# Designing an antibody Fv against a Neisseriaceae DNA-binding protein

Target sequence: MDKMTQKLQFADQLKVTMQAKGYAPKASILEREFNLRYFGKPITLHAAGKWLRGEAIPHNDKVVKLAKWLEVQPANLVYGLDLRDEIDRLS

Starting Fv: VH: QVQLVQSGAEVKKPGSSVKVSCKASGGSLSNYAVSWVRQAPGQGLEWMGGIIPIFGSTNYAQKFQGRVTITADESTSTAYMELSSLRSEDTAVYYCARGNFLPFNYDKSVWGQGTTVTVSS VL: QSVLTQPPSVSEAPRQRVTISCSGSSSNIGDNTVNWYQQLPGKAPKLLIYYNSMRPSGVSDRFSGSKSGTSASLAISGLQSEDEADYYCAARDSDVPGTVFGGGTQLTVL

Predicted structure:
């Protein structure tokens, strides 16, 4: 699967998962909810927008935070991703 | 391969309800999203709503909010769509469609054969 | 009124190429991926293109999709009589639940 398709798949999974969990799939909501739970440097509205448009996939630590917030596995957001060690460290 | 088999045609009076079933044969609804789409005679496709059974979550198009209820029974691999307060404008073919949700993968997309619902007095 | 705008009909001769346009807005085609569905006469729709340009297994490479800005296009090359069908574009819309569809395009192969 090429990189463009992976980014589009991530965006689609993120939006569908947000909506299924009661969050409108909007950059402002993603920015707010992510930054409430992420203790690194806060993401910007612009960065959140890129995730939702499929223009970028976040680094693994942010994928784990997204997955934990939305109560899914990281592999459900990024196809083929196995972050077992990262999940164990953060849980 | 997996087929979605829908319940038979229905003739209904205005003001009544209809419940259409959609059974996955040769597979299951686990890890899938199920959508309901209708098509009035000579018209285009219209998304009504959907369900992700493992989350128990539903979404409905604004037009149908309050009249449509979508449910799923994973033990029988069957999804249901119930439309209430029927009007003549609800005469249509109703389709269910299953798409892979976890991980999201359109290659597993499949549609039911359609169920004709006729609303007339 | 469909949310996405398609021409009501297109026609072209066998073995030629046709394109079907789909016009939307920033909240749907602009921000979201486009799918295309083929509906043969009397049949249920079938997924033809997803993620703007990807083909499911079993779909001929005569079908191709593209997206630019708030518009998308389906191209069908080497037209055959079995391509006569209705074609629908679809996308999520960031402002509403679920999927919005185009009004459909009837393809005739003359």
């Amino acid at each position: 699967m090429d990189k463009m398709t992976q980014k589009l798949q991530f965006a689609d999974q993120l939006k569908v998962t947000m909506q299924a969990k009661g969050y409108a799939p909007k950059a402002s909501i993603l920015e707010r909810e992510f930054n409430l739970r992420y203790f690194g440097k806060p993401i910007t509205l612009h960065a959140a927008g890129k995730w939702l448009r499929g223009e970028a996939i976040p680094h693994n630590d942010k994928v784990v935070k997204l997955a934990k917030w939305l109560e899914v596995q990281p592999a459900n957001l990024v196809y083929g991703l196995d972050l077992r060690d990262e999940i164990d460290r953060l849980s | 391969q997996v087929q979605l088999v829908q319940s038979g045609a229905e003739v209904k009076k205005p003001g009544s309800s209809v419940k259409v079933s959609c059974k996955a044969s040769g597979g299951s609804l686990s890890n899938y999203a199920v959508s309901w789409v209708r098509q009035a005679p000579g018209q285009g496709l219209e998304w009504m709503g959907g369900i992700i059974p493992i989350f128990g979550s539903t979404n409905y198009a604004q037009k149908f909010q309050g009249r449509v209820t979508i449910t799923a029974d994973e033990s029988t691999s069957t999804a249901y769509m119930e439309l209430s307060s029927l009007r003549s404008e609800d005469t249509a073919v109703y389709y269910c469609a299953r798409g892979n949700f976890l991980p999201f993968n359109y290659d597993k997309s499949v549609w039911g054969q359609g169920t004709t619902v006729t609303v007339s007095s | 009124q469909s949310v996405l705008t398609q021409p009501p009909s297109v026609s072209e001769a066998p073995r030629q190429r046709v394109t079907i346009s789909c016009s939307g807005s920033s909240s749907n085609i602009g921000d979201n991926t486009v799918n295309w569905y083929q509906q043969l006469p009397g049949k249920a729709p079938k997924l033809l293109i997803y993620y703007n340009s990807m083909r499911p297994s079993g779909v001929s490479d005569r079908f191709s999709g593209s997206k630019s800005g708030t518009s998308a296009s389906l191209a069908i090359s080497g037209l055959q009589s079995e391509d006569e069908a209705d074609y629908y574009c679809a996308a999520r819309d960031s402002d509403v639940p679920g999927t919005v569809f185009g009004g459909g395009t009837q393809l005739t192969v003359l």

Binder residues are marked HC (heavy chain) or LC (light chain), and all others belong to the target. Numbering is sequential along each chain, with no antibody scheme applied. Nothing was measured: every structure and binding outcome was a computational prediction.

The site was mostly helical. Initially, CDR-H2 covered the target's Ala20, Lys21 and Val72, while the CDR-H3 backbone hydrogen-bonded to Gln9 and Gln13. The LC lay against Leu8 and met the charged Asp12, Lys15, Lys26 and Arg53.

## Step 1: HC F55Y

With HC F55Y installed, the binder was predicted to be about equivalent to the start. Tyrosine kept phenylalanine's packing against Ala20, Lys21 and Val72, reached Thr17 and hydrogen-bonded to Asn76. Stripping water from the hydroxyl may have cost what that bond returned. The mutation was dropped.

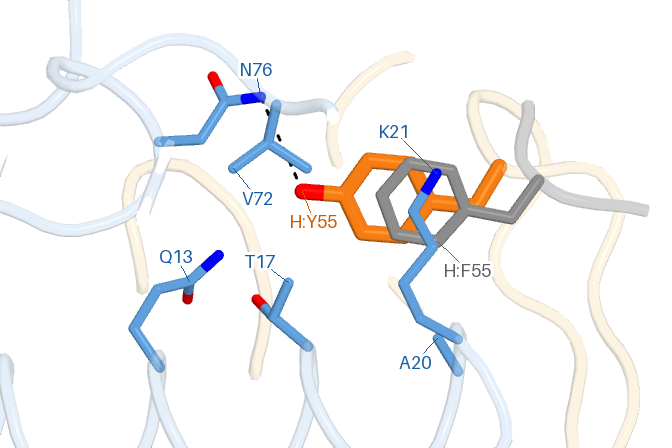
HC F55Y near Ala20, Lys21 and Asn76, with the old side chain gray, the new orange and target residues blue. These views use one predicted model apiece and draw its polar contacts as dashes; the text follows the consensus of the predictions, so the two can differ.

## Step 2: HC A33I, HC F101Y, LC M54L

Predicted engagement of the target by the HC A33I, HC F101Y and LC M54L variant intensified. HC Ile33 reached Val16, where alanine had made no steady contact. HC Tyr101 retained the backbone bond to Gln13 and the Val16 contact, adding packing against Gln13 and a hydrogen bond to Thr17. LC Leu54, like methionine, only grazed Thr5.

Better burial of Val16 and the new polar bond plausibly helped, though no mutation was isolated. All three were carried forward.

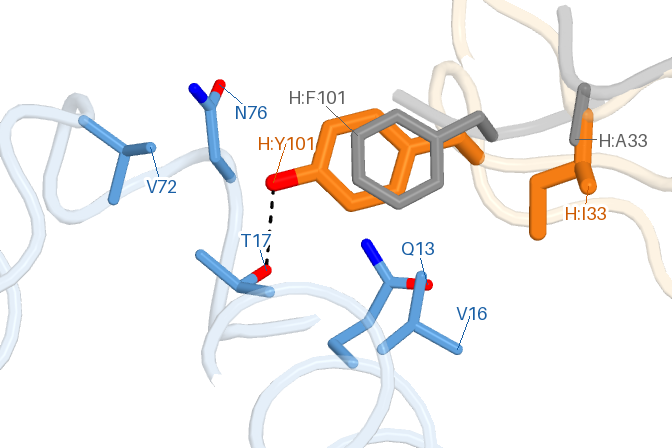
HC F101Y and HC A33I near Gln13, Val16 and Thr17.

## Step 3: HC F55Y, HC S57L, LC Y51K

With HC F55Y, HC S57L and LC Y51K, predicted affinity fell sharply, and the set was discarded. No reliable complex emerged. HC F55Y alone had been neutral, pointing to the other mutations: leucine added bulk beside Ala20, and lysine replaced a ring spanning Leu8, Gln9 and Asp12.

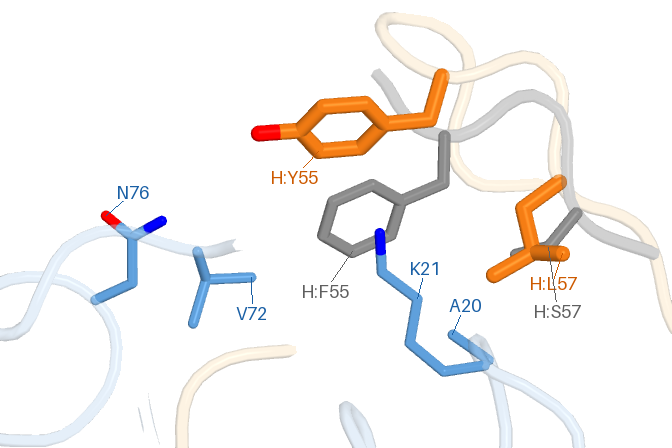
HC F55Y and HC S57L, overlaid on the earlier pose, near Ala20, Lys21 and Val72.

## Step 4: HC G99R

What HC G99R produced was tighter predicted binding. Glycine had made no steady contact, whereas arginine formed a salt bridge with Asp12. Neighbouring CDR-H3 contacts rearranged too, with HC Pro103 settling against Gln9 and Gln13. This mutation alone earned the gain, probably because its long, positive side chain could reach the carboxylate. It was kept.

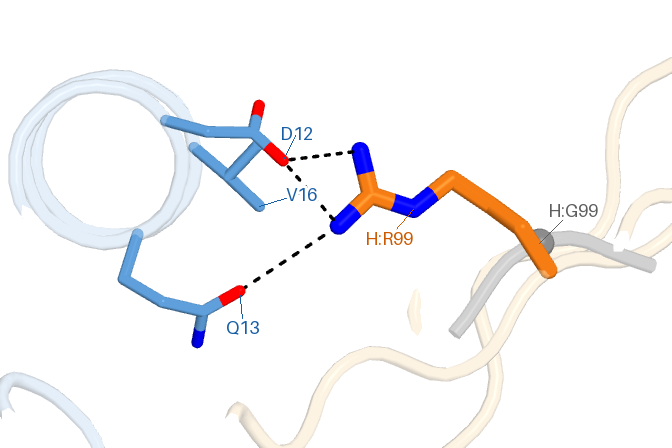
HC G99R near Asp12, Gln13 and Val16.

## Step 5: HC F55M, HC R99N, LC R92H

HC F55M, HC R99N and LC R92H yielded a binder expected to grip less firmly than the best design so far. HC Met55 preserved the ring's contacts, and LC position 92 only brushed the target with either residue. The short, neutral HC Asn99 lost the Asp12 salt bridge, the likeliest cause. None was retained.

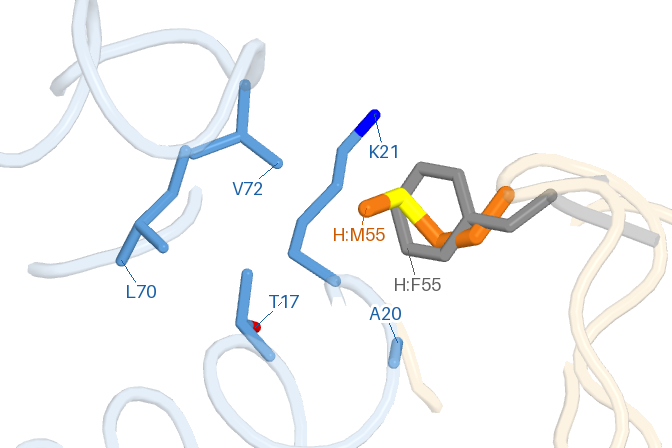
HC F55M near Ala20, Lys21 and Val72.

## Step 6: LC R92L, LC V96L, LC G98S

The modelled interaction benefited from LC R92L, LC V96L and LC G98S. LC Arg92 had already lost its original salt bridge to Asp12, and leucine now packed against Lys15. A nonpolar group may suit that lysine's hydrocarbon stem better than another positive charge does.

LC Leu96 and LC Ser98 made no steady contact, but LC Pro97 between them gained Pro25, so loop shape may also have mattered. The trio joined the best design so far.

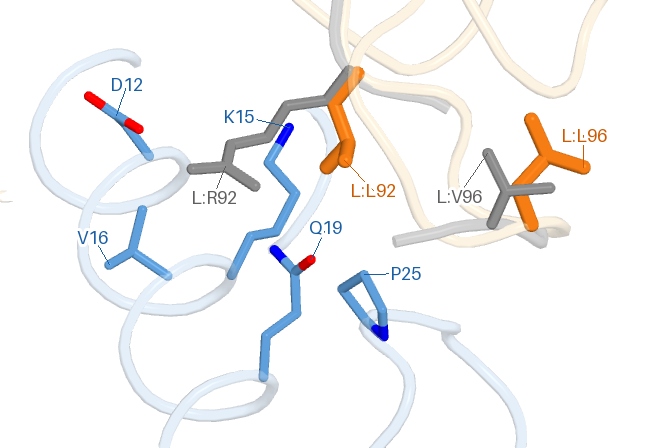
LC R92L and LC V96L near Lys15, Gln19 and Pro25.

## Step 7: HC I52P

With HC I52P installed, the binder proved roughly equivalent in the prediction. Isoleucine had skimmed Val16 and Ala20. Proline packed against Ala20, but HC Ser57 lost that contact, suggesting an even trade. Isoleucine stayed.

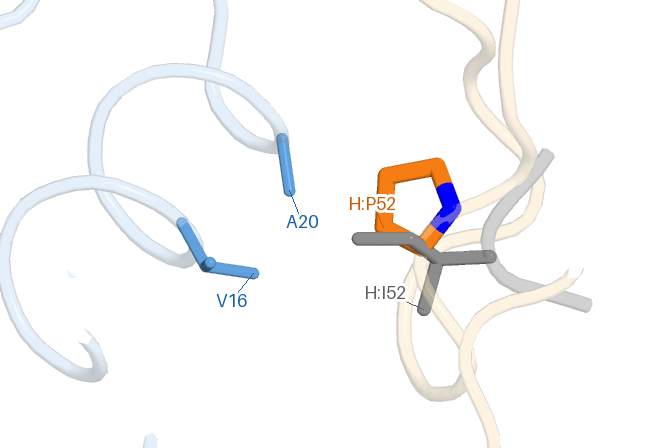
HC I52P near Val16 and Ala20.

## Step 8: HC F104V, LC T33I, LC N52L

Computed engagement waned with HC F104V, LC T33I and LC N52L, which were dropped. HC Val104 gained a backbone bond to Gln9 but gave up phenylalanine's packing against Tyr79. LC Ile33 kept the Leu8 contact, while LC Leu52 lost a marginal one. Removing the ring was one plausible cause.

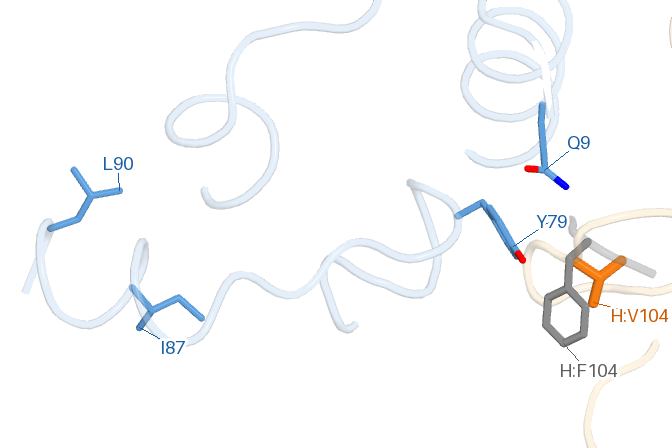
HC F104V near Gln9 and Tyr79.

## Step 9: HC I33T, LC N52Q, LC P97V

With HC I33T, LC N52Q and LC P97V, predicted affinity fell steeply. The smaller, polar HC Thr33 lost Val16, LC Val97 left Pro25, and LC Gln52 found no partner. The binder shifted on the target, and the HC Arg99 salt bridge broke. The lost nonpolar contacts may have held it in register. The set was rejected.

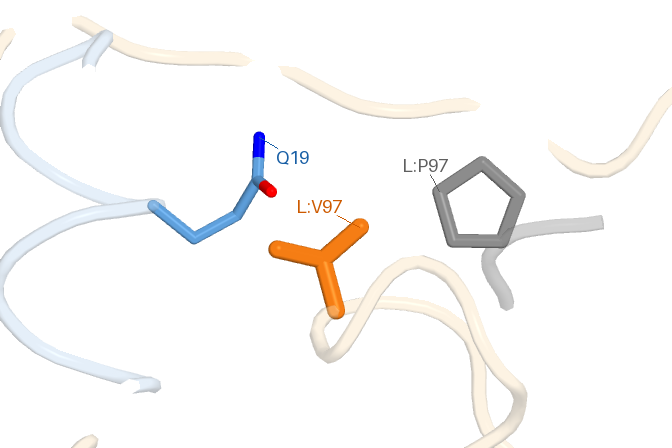
LC P97V near Gln19, with the old binder overlaid on the new pose.

## Step 10: HC Y101Q, LC Y51N, LC S94Q

What HC Y101Q, LC Y51N and LC S94Q produced was far weaker predicted binding. The variant could not be placed reliably and was discarded. LC Ser94 had been peripheral, whereas both tyrosines had combined broad packing with hydrogen bonds, which smaller amides probably could not reproduce.

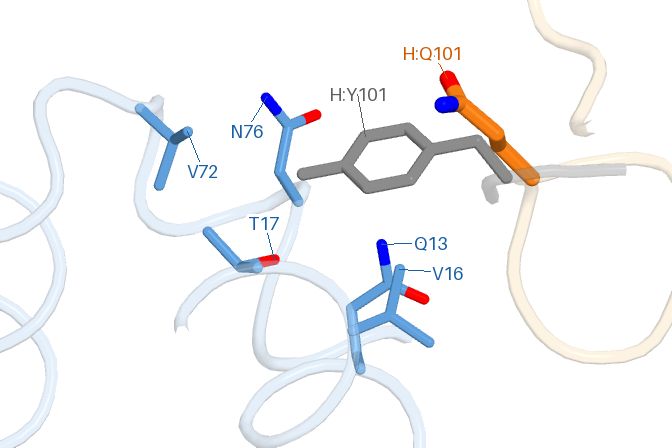
HC Y101Q, overlaid on the earlier pose, near Gln13, Val16 and Thr17.

## Step 11: HC S57V, HC F104Y, LC L92I

HC S57V, HC F104Y and LC L92I yielded a binder predicted to grip much less firmly. The HC positions kept their respective contacts with Ala20 and Tyr79. LC Ile92, however, lost Lys15, and the LC also let go of Arg53 and Pro25. Isoleucine branches nearer the backbone than leucine and perhaps fitted the loop poorly. Nothing was kept.

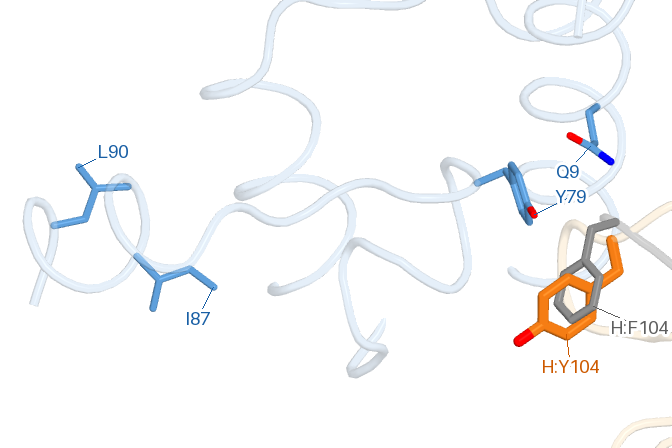
HC F104Y near Gln9 and Tyr79.

## Step 12: LC G30S, LC D31E, LC L92G

The modelled interaction suffered badly with LC G30S, LC D31E and LC L92G, which were set aside. LC Ser30 lost a faint contact with Arg53, while LC Glu31 still lay against that arginine and gained a backbone bond to Lys15. LC Gly92 had no side chain to pack against Lys15, probably the larger loss.

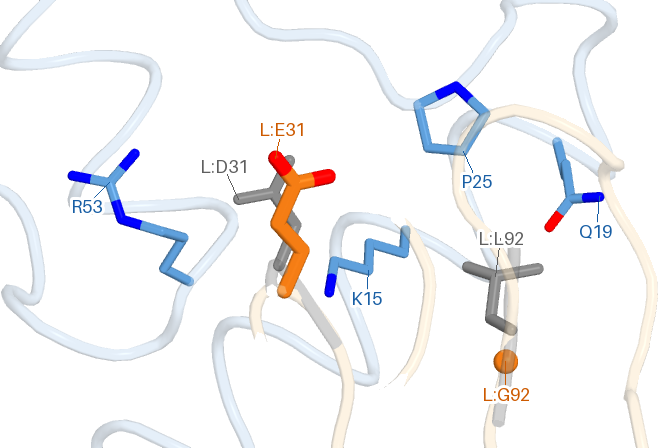
LC D31E and LC L92G near Lys15 and Arg53.

## Step 13: HC S57L, LC D31V, LC L92N

With HC S57L, LC D31V and LC L92N installed, the binder was predicted to be far inferior and was dropped. HC Leu57 still met Ala20 and LC Val31 still met Arg53, but the polar LC Asn92 lost Lys15, and LC Pro97 left Pro25. This again implicated the removal of LC Leu92, although it was never tested alone.

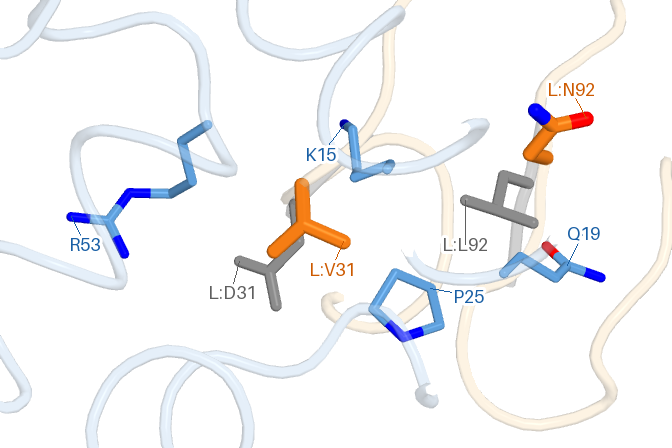
LC D31V and LC L92N near Lys15, Pro25 and Arg53.

## Step 14: HC F104Y

Predicted engagement by the HC F104Y variant persisted essentially unchanged. Either ring packed against Tyr79, so the hydroxyl apparently added little, and the loss in step 11 more likely came from the accompanying mutations. Phenylalanine stayed.

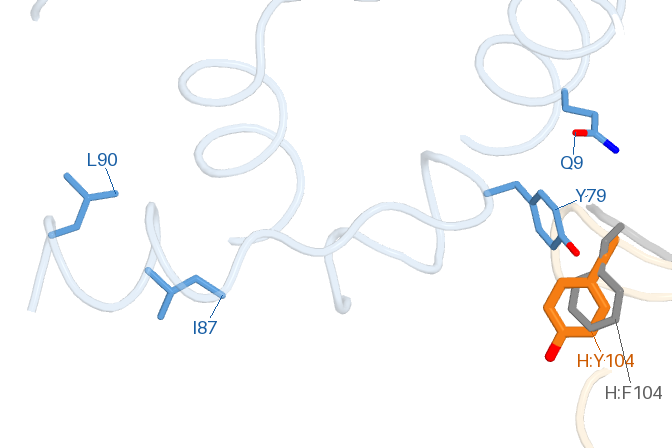
HC F104Y near Tyr79, Ile87 and Leu90.

## Step 15: HC F104V, LC N32D, LC Y51V

With HC F104V, LC N32D and LC Y51V, computed affinity fell heavily, and no dependable pose was available to explain why. The mutations removed rings that had contacted Tyr79 and the Leu8 to Asp12 stretch, and altered a hydrogen-bond partner of Lys15. None was adopted.

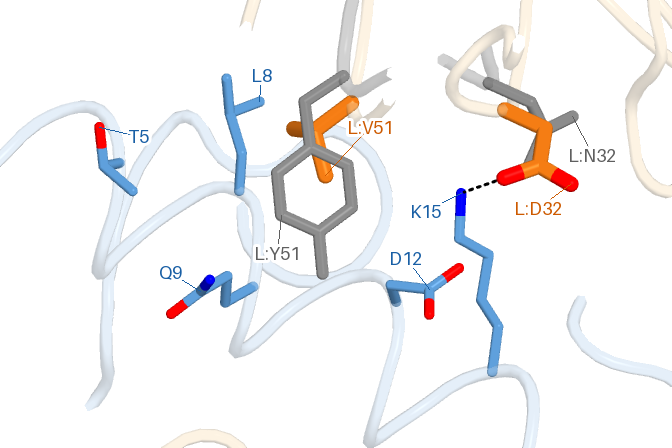
LC Y51V and LC N32D, overlaid on the earlier pose, near Leu8, Asp12 and Lys15.

## Step 16: HC P103S, HC F104P, LC L54R

What HC P103S, HC F104P and LC L54R produced was practically unaltered predicted binding. HC Pro104 took over the former proline's contacts with Gln9 and Gln13, and both HC positions still touched Tyr79. LC Arg54 added a salt bridge to Asp2 and a hydrogen bond to Thr5, while LC Tyr51 lost its bond to Asp12. Gains and losses seemingly cancelled, and the best design so far stood.

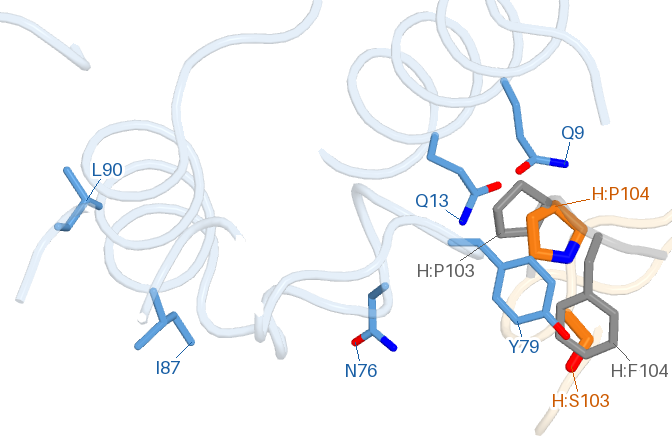
HC P103S and HC F104P near Gln9, Gln13 and Tyr79.

## The resulting design

The overall best came from step 6 and carried HC A33I, G99R and F101Y with LC M54L, R92L, V96L and G98S. It was predicted to bind far better than the start, through a confidently modelled interface.

Final Fv: VH: QVQLVQSGAEVKKPGSSVKVSCKASGGSLSNYIVSWVRQAPGQGLEWMGGIIPIFGSTNYAQKFQGRVTITADESTSTAYMELSSLRSEDTAVYYCARRNYLPFNYDKSVWGQGTTVTVSS VL: QSVLTQPPSVSEAPRQRVTISCSGSSSNIGDNTVNWYQQLPGKAPKLLIYYNSLRPSGVSDRFSGSKSGTSASLAISGLQSEDEADYYCAALDSDLPSTVFGGGTQLTVL

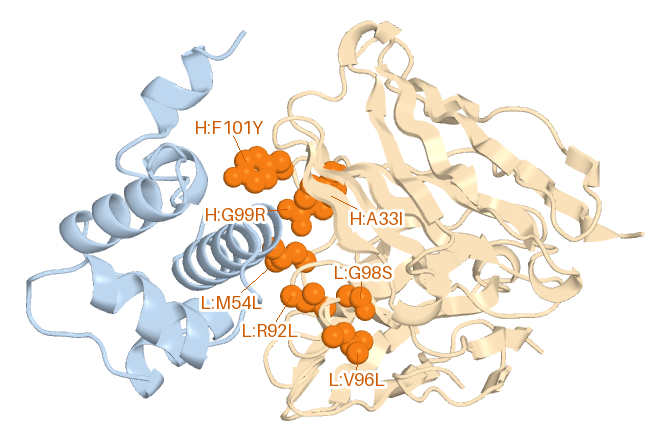
The final complex, with the target pale blue, the binder pale orange and side chains differing from the start as orange spheres.

## What this target wants

At the centre, the predictions favored arginine at HC 99 to pair with Asp12, a nonpolar isoleucine at HC 33 against Val16, and tyrosine at HC 101 to cover Gln13 and Val16 while bonding to Thr17. They also favored LC Tyr51 across Leu8, Gln9 and Asp12, LC Leu92 against Lys15, and LC Pro97 against Pro25. Only the arginine's benefit was isolated.

There was more latitude at HC 55, over Ala20, Lys21 and Val72, and at HC 104, against Tyr79, where phenylalanine and tyrosine served alike. The predictions disfavored combinations that replaced LC Tyr51 or LC Leu92, broke the HC Arg99 salt bridge, or put valine at HC 104. New hydrogen bonds elsewhere did not rescue those designs.